Client: How does a small protein grip a site that mixes water-shy side chains, acidic loops and exposed strand backbone? The target is an endonuclease domain-containing protein from Propionibacterium.

Target sequence: MCMTLPGVESALESRYVRNVVRDHALPEGERQVWLGRTRVDCLIPEYGLIIELDGRAHHEHRRFRDMGRDNANLVDRGLVTLRYGWHDVATRPCSVARQLASILHRRGWDGRPRPCKRCREPGPQLH

Starting 63-residue minibinder: QLFLPASKRNAILYENKKGEIKLQTPSKRILKELKKKGYKYEKAKKYRYKILDKRPINLEEIR

The predicted pose of the binder on its target:
Amino acid sequence: MCMTLPGVESALESRYVRNVVRDHALPEGERQVWLGRTRVDCLIPEYGLIIELDGRAHHEHRRFRDMGRDNANLVDRGLVTLRYGWHDVATRPCSVARQLASILHRRGWDGRPRPCKRCREPGPQLH
Amino acid sequence: QLFLPASKRNAILYENKKGEIKLQTPSKRILKELKKKGYKYEKAKKYRYKILDKRPINLEEIR
Repeated sequence: MCMTLPGVESALESRYVRNVVRDHALPEGERQVWLGRTRVDCLIPEYGLIIELDGRAHHEHRRFRDMGRDNANLVDRGLVTLRYGWHDVATRPCSVARQLASILHRRGWDGRPRPCKRCREPGPQLH
Repeated sequence: QLFLPASKRNAILYENKKGEIKLQTPSKRILKELKKKGYKYEKAKKYRYKILDKRPINLEEIR
């Protein structure tokens, strides 16, 4: 049985939207969109970014297929793909938000990330 | 900086999960060309438009 797991992807996507995007006032983009025949988890079209949220363990065949899709989206549509997993989103959302904000700024975003309550804990903080 | 051809950066056509066709473009020229070709669209957000026409859009022709 081949299981499509929208619940698992939805949970990771929900955590990304809440803990990375909304908690830090980043642009949300649009979720679960099609670019031709390719479905992507999130598109931030004003900044030419695709966000792919991959909660599964690494698998070499999946990695090569993902690279091919990412390259096609770049070449055919001018869209850059950023890939984040459970480790990124669950354990270091403030660092992910800082990275994403930096990329958005380089692409013309004129906002500023907002620190969340986790940014005040000991250790690295989003600035 | 990521290199992007100018024609690729001018417009992004995508479909949301409701099946609505969306266009993201900051270009007034592209919007004028769409209107000249008879496409109907409405603004959804800054630089984002919902295409109301069912005809496929050929971005290569309007870039």

Consultant: It has to cover nonpolar surface while leaving charged and hydrogen-bonding groups with partners. All structures and outcomes here come from computation, not from measured binding. Each candidate edits binder residues in the parent sequence, the best so far, and is compared with it.

Client: What about L13F? This first-strand leucine only grazes target L35.

Consultant: It is predicted to be neutral. Phenylalanine brushes target W34 and L35, apparently adding little. The pose shifts, and binder K22 and R48 lose a salt bridge to target E30 and packing against target E46, respectively.

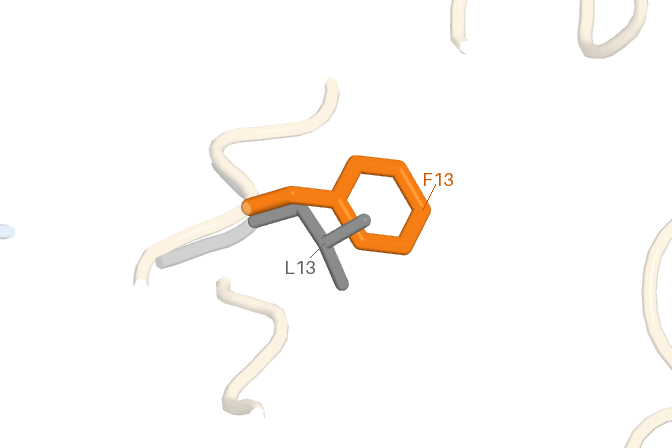
L13F, with the old side chain gray and the new orange; target residues, otherwise blue, are too distant to draw. Dashes in these pictures mark polar contacts in a single prediction; the text goes by what most predictions agree on, which may be fewer bonds.

Client: And E15D/Q24H? E15 pairs its backbone with target W34, while second-strand Q24 rests against target P45 and E46.

Consultant: Predicted affinity falls sharply. No reliable complex emerges, and either edit could be responsible.

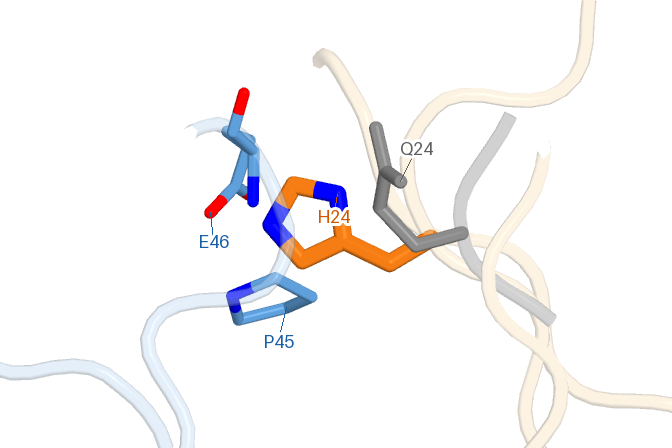
Q24H laid onto the parent pose, with target P45 and E46.

Client: In I12E/R48H, I12 covers target P45 and L79, and fourth-strand R48 forms salt bridges with target E30 and E46. What follows?

Consultant: The pair is predicted to be very damaging, leaving the placement uncertain. Putting charge on a nonpolar patch and losing salt bridges are both plausible causes.

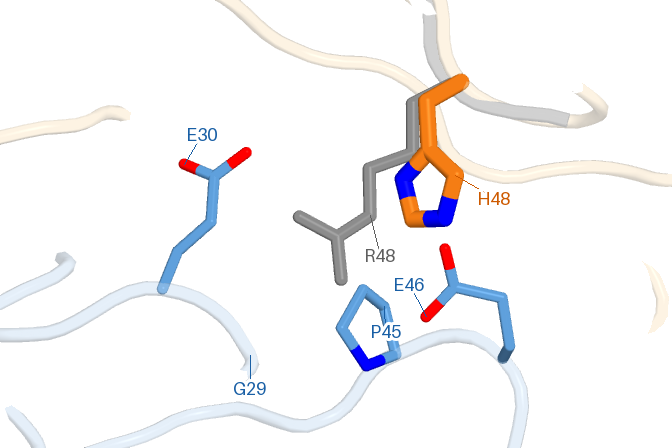
R48H laid onto the parent pose, with target E30, P45 and E46.

Client: Does Q1W matter? That terminal glutamine has no lasting target contact.

Consultant: Predicted affinity holds level. Tryptophan finds no steady partner either, and the parent sequence stays.

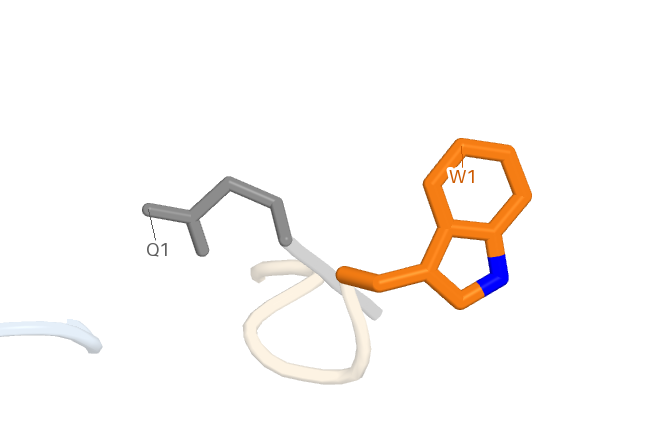
Q1W, with the old binder laid onto the new pose and no target residue in range.

Client: How about N16E/K17M? Both residues skim target Q32 and W34, and N16 also skims target E30 and V33.

Consultant: Together they are expected to reduce affinity greatly. The binder has no dependable pose, which such light contacts do not explain.

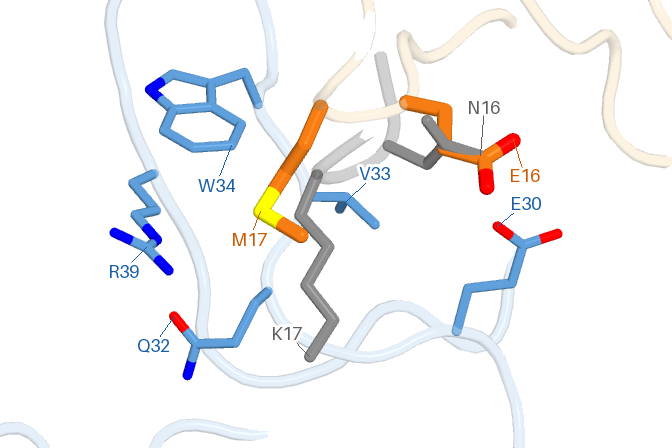
N16E/K17M laid onto the parent pose, with target E30, Q32, V33 and W34.

Client: What does E15M do, where the binder's backbone hydrogen-bonds to that of target W34?

Consultant: It is expected to enhance affinity and joins the parent sequence. Methionine keeps the backbone bond and lies against W34, although binder R48 stops packing against target E46. A flexible, nonpolar side chain probably suits tryptophan better than glutamate does.

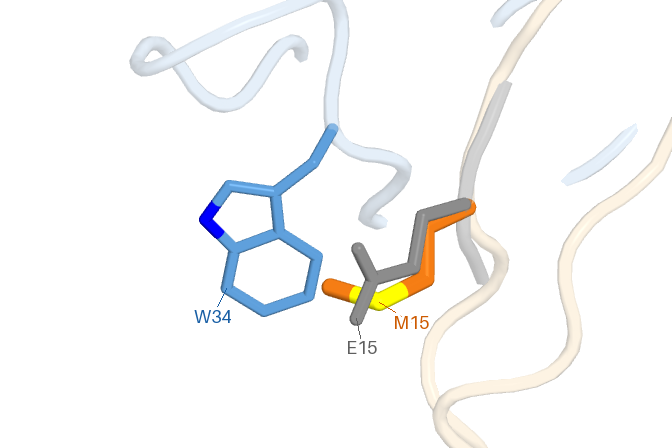
E15M beside target W34.

Client: And Y14A/N16S? Y14 hydrogen-bonds to target E30 and nestles against target V33, L43 and P45, while N16 makes glancing contacts.

Consultant: This candidate is predicted to be highly deleterious, with no convincing arrangement. Removing the ring may uncover that patch, but the serine could contribute too.

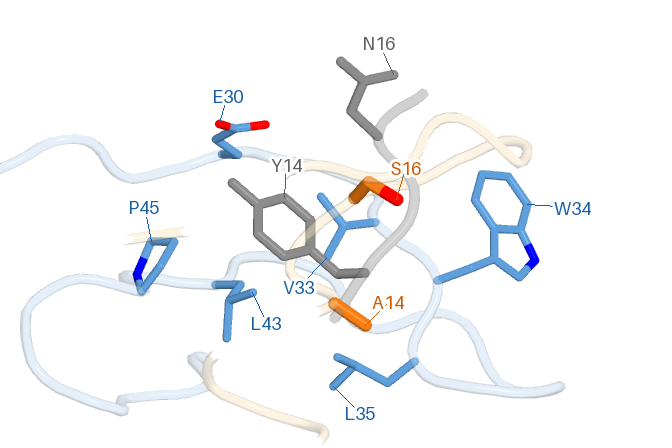
Y14A/N16S laid onto the parent pose, with target E30, V33, L43 and P45.

Client: What of F3W/N16F? Loop residue F3 has no steady partner, and N16 brushes target E30 and Q32 through W34.

Consultant: Predicted affinity falls steeply, and the docking is unresolved. Both edits add bulk, but their effects cannot be separated.

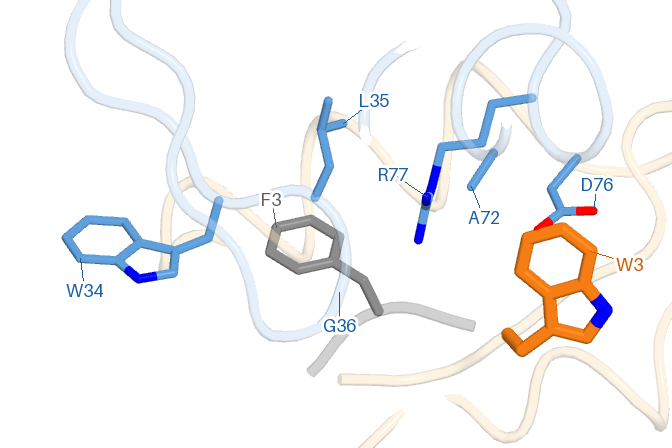
F3W laid onto the parent pose, with target W34, L35, D76 and R77.

Client: How does K8Y fare? In this parent sequence, the loop lysine leans on target D76.

Consultant: It is predicted to be tolerated, without a gain to carry forward. Tyrosine makes no persistent contact, suggesting that the lysine's is dispensable.

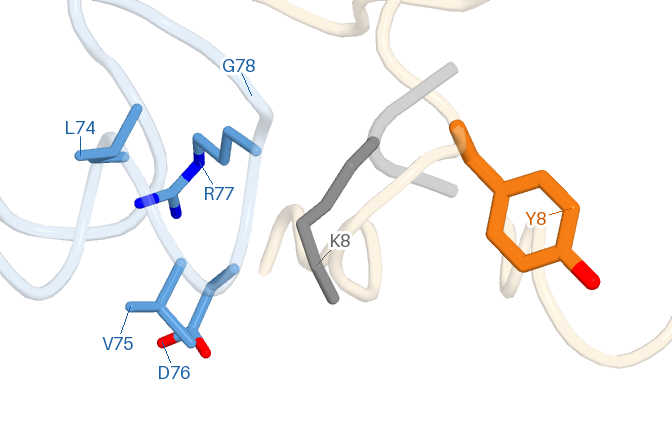
K8Y with target V75, D76, R77 and G78.

Client: And K8I/R9P, replacing that same lysine and an arginine with no steady contact?

Consultant: Predicted affinity rises, and both edits enter the parent sequence. In a shifted pose, I8 meets target Y47 and R107, P9 sits against target G78, and binder S7 gains a backbone hydrogen bond to target R107. Isoleucine may supply nonpolar packing while proline stiffens the loop, though neither can be credited alone.

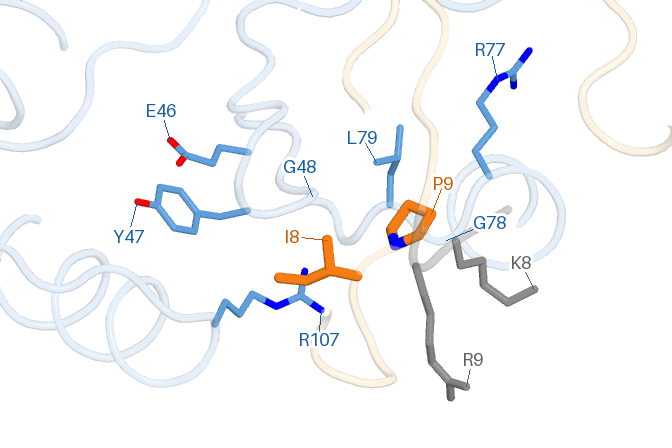
K8I/R9P, with the old binder laid onto the new pose, near target Y47, G78 and R107.

Client: What about N16H/R48K? N16 grazes target E30, Q32 and V33; R48 pairs with target E30 and touches target P45.

Consultant: The combination is predicted to be severely harmful, yielding no trustworthy pose. Lysine keeps the charge, so arginine's shape may matter, or the histidine may be at fault.

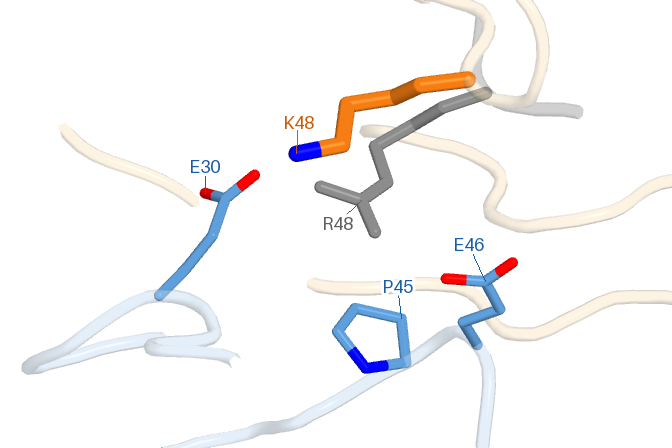
R48K laid onto the parent pose, with target E30, P45 and E46.

Client: And S7E/Y14R? S7 has its backbone bond to target R107, and Y14 spans target E30, V33, L43 and P45.

Consultant: These edits are expected to reduce affinity drastically. No clear binding mode remains. Arginine may fit the largely nonpolar patch poorly, but its effect is not isolated.

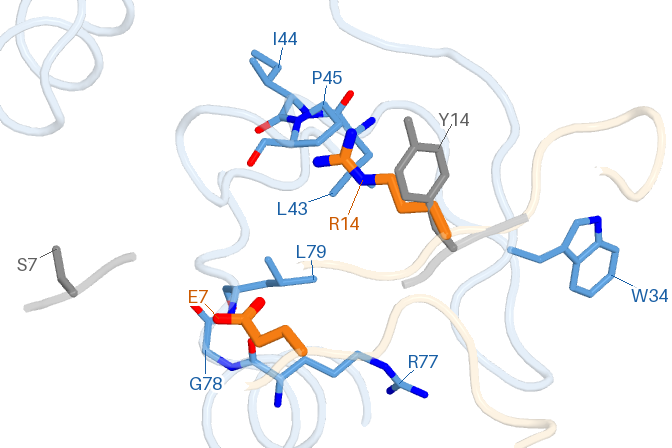
S7E/Y14R laid onto the parent pose, with target L43, P45, R77 and G78.

Client: What happens with I12S/K17E? I12 covers target P45 and L79, and loop residue K17 now rests on target Q32.

Consultant: Predicted affinity falls a long way, with no credible complex. Lost nonpolar packing, the charge reversal or both could account for it.

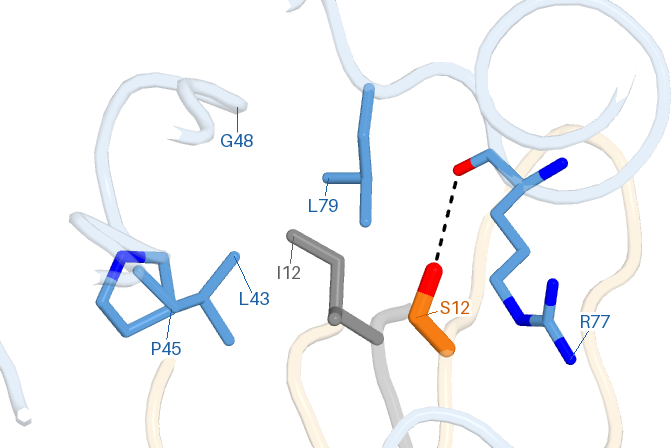
I12S with target L43, P45 and L79.

Client: And I12L, at that same contact with target P45 and L79?

Consultant: It is predicted to be deleterious. Leucine still reaches both and adds target L43, so the contacts alone do not explain the loss. Isoleucine branches nearer the backbone, which may better suit this strand.

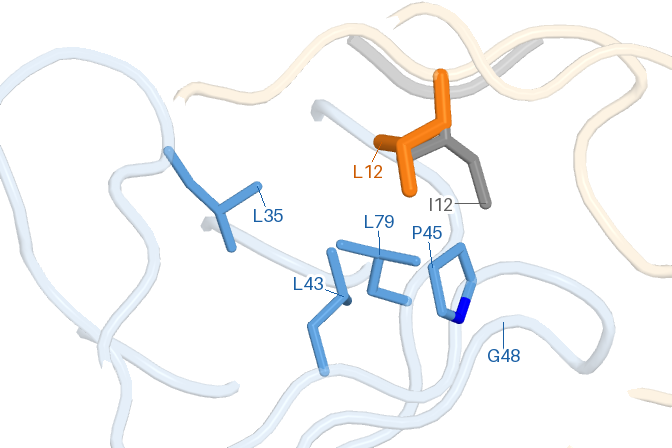
I12L with target L43, P45 and L79.

Client: What does N16W do alone, given asparagine's faint contact with target E30, Q32 and V33?

Consultant: It is predicted to be very harmful, and the binder has no settled position. Perhaps tryptophan is too large here, or asparagine supports the local backbone shape.

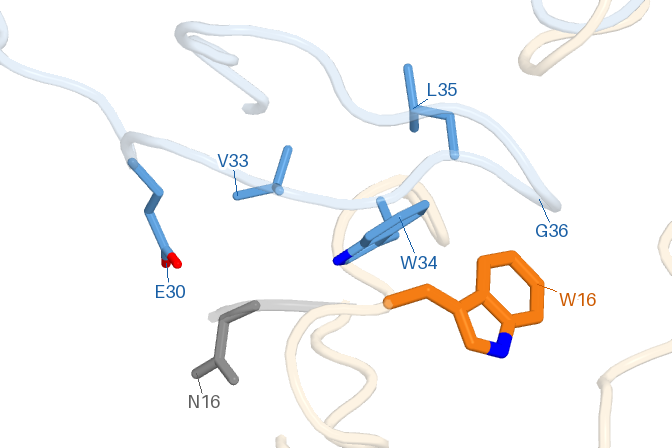
N16W laid onto the parent pose, with target E30, V33 and W34.

Client: How about S7M, at the backbone hydrogen bond to target R107?

Consultant: The edit is predicted to be harmless but is not retained. Methionine merely brushes R107, so that bond appears inessential.

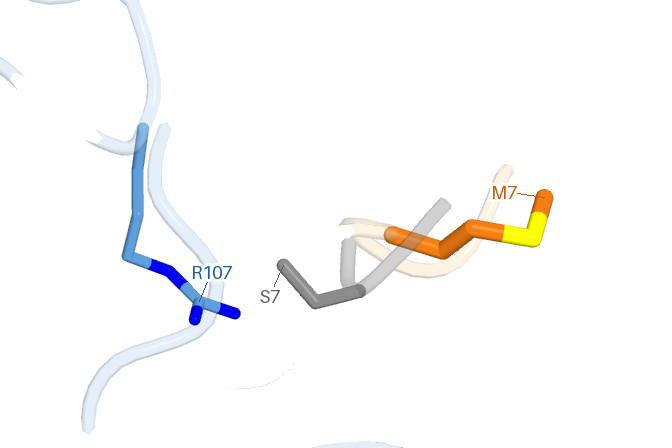
S7M beside target R107.

Client: And N16E by itself, where asparagine skims target E30, Q32 and V33?

Consultant: Predicted affinity falls heavily, without a reliable pose. Repulsion from target E30 is possible, but uncharged tryptophan is also costly, so a need for asparagine's size or geometry fits better.

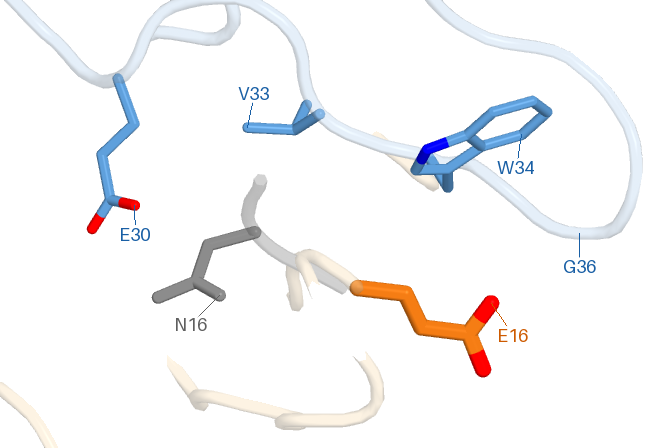
N16E laid onto the parent pose, with target E30, V33 and W34.

Client: What about Y14M, replacing the tyrosine that bonds to target E30 and covers target V33, L43 and P45?

Consultant: It is predicted to be highly damaging, and no well-defined complex results. Nonpolar character alone seems insufficient, since methionine lacks both the flat ring and the hydroxyl.

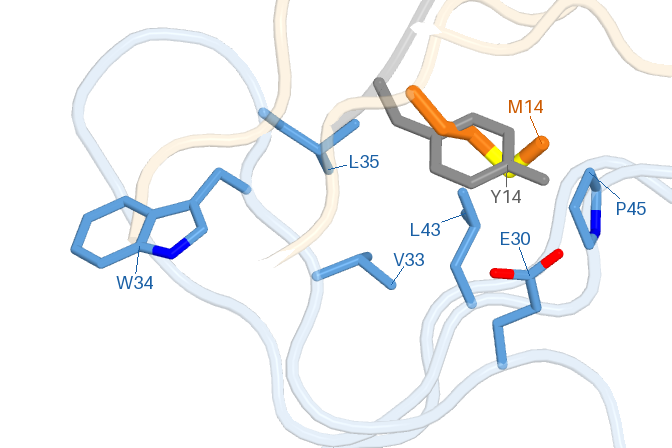
Y14M laid onto the parent pose, with target E30, V33, L43 and P45.

Client: Which candidate ranks highest overall?

Consultant: The one carrying K8I/R9P/E15M, whose confidently predicted interface ranks far above the start.

Its sequence: QLFLPASIPNAILYMNKKGEIKLQTPSKRILKELKKKGYKYEKAKKYRYKILDKRPINLEEIR

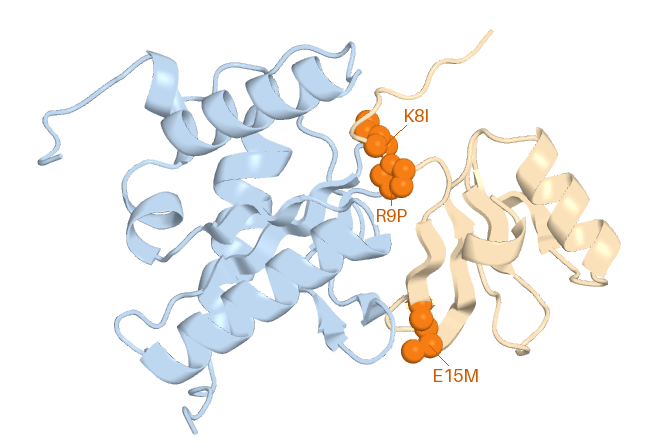
The final complex, with the target pale blue, the binder pale orange and side chains that differ from the start as orange spheres.

Client: So what does this target want from a binder?

Consultant: The predictions favor a binder strand with isoleucine at 12 over target P45 and L79, tyrosine at 14 spanning the nonpolar patch and bonding to target E30, and methionine at 15 adding packing to its backbone bond with target W34. They also favor isoleucine and proline together at binder positions 8 and 9, against target Y47, R107 and G78.

Binder Q24 and R48 flank target P45, with the arginine balancing target E30. Both seem worth keeping, though they are only edited in pairs. Binder positions 1, 7 and 13 show some latitude.

To preserve predicted affinity, avoid replacing binder Y14, putting leucine or probably polar residues at 12, and placing bulky or acidic side chains at 16, where asparagine appears to matter despite its slight contact.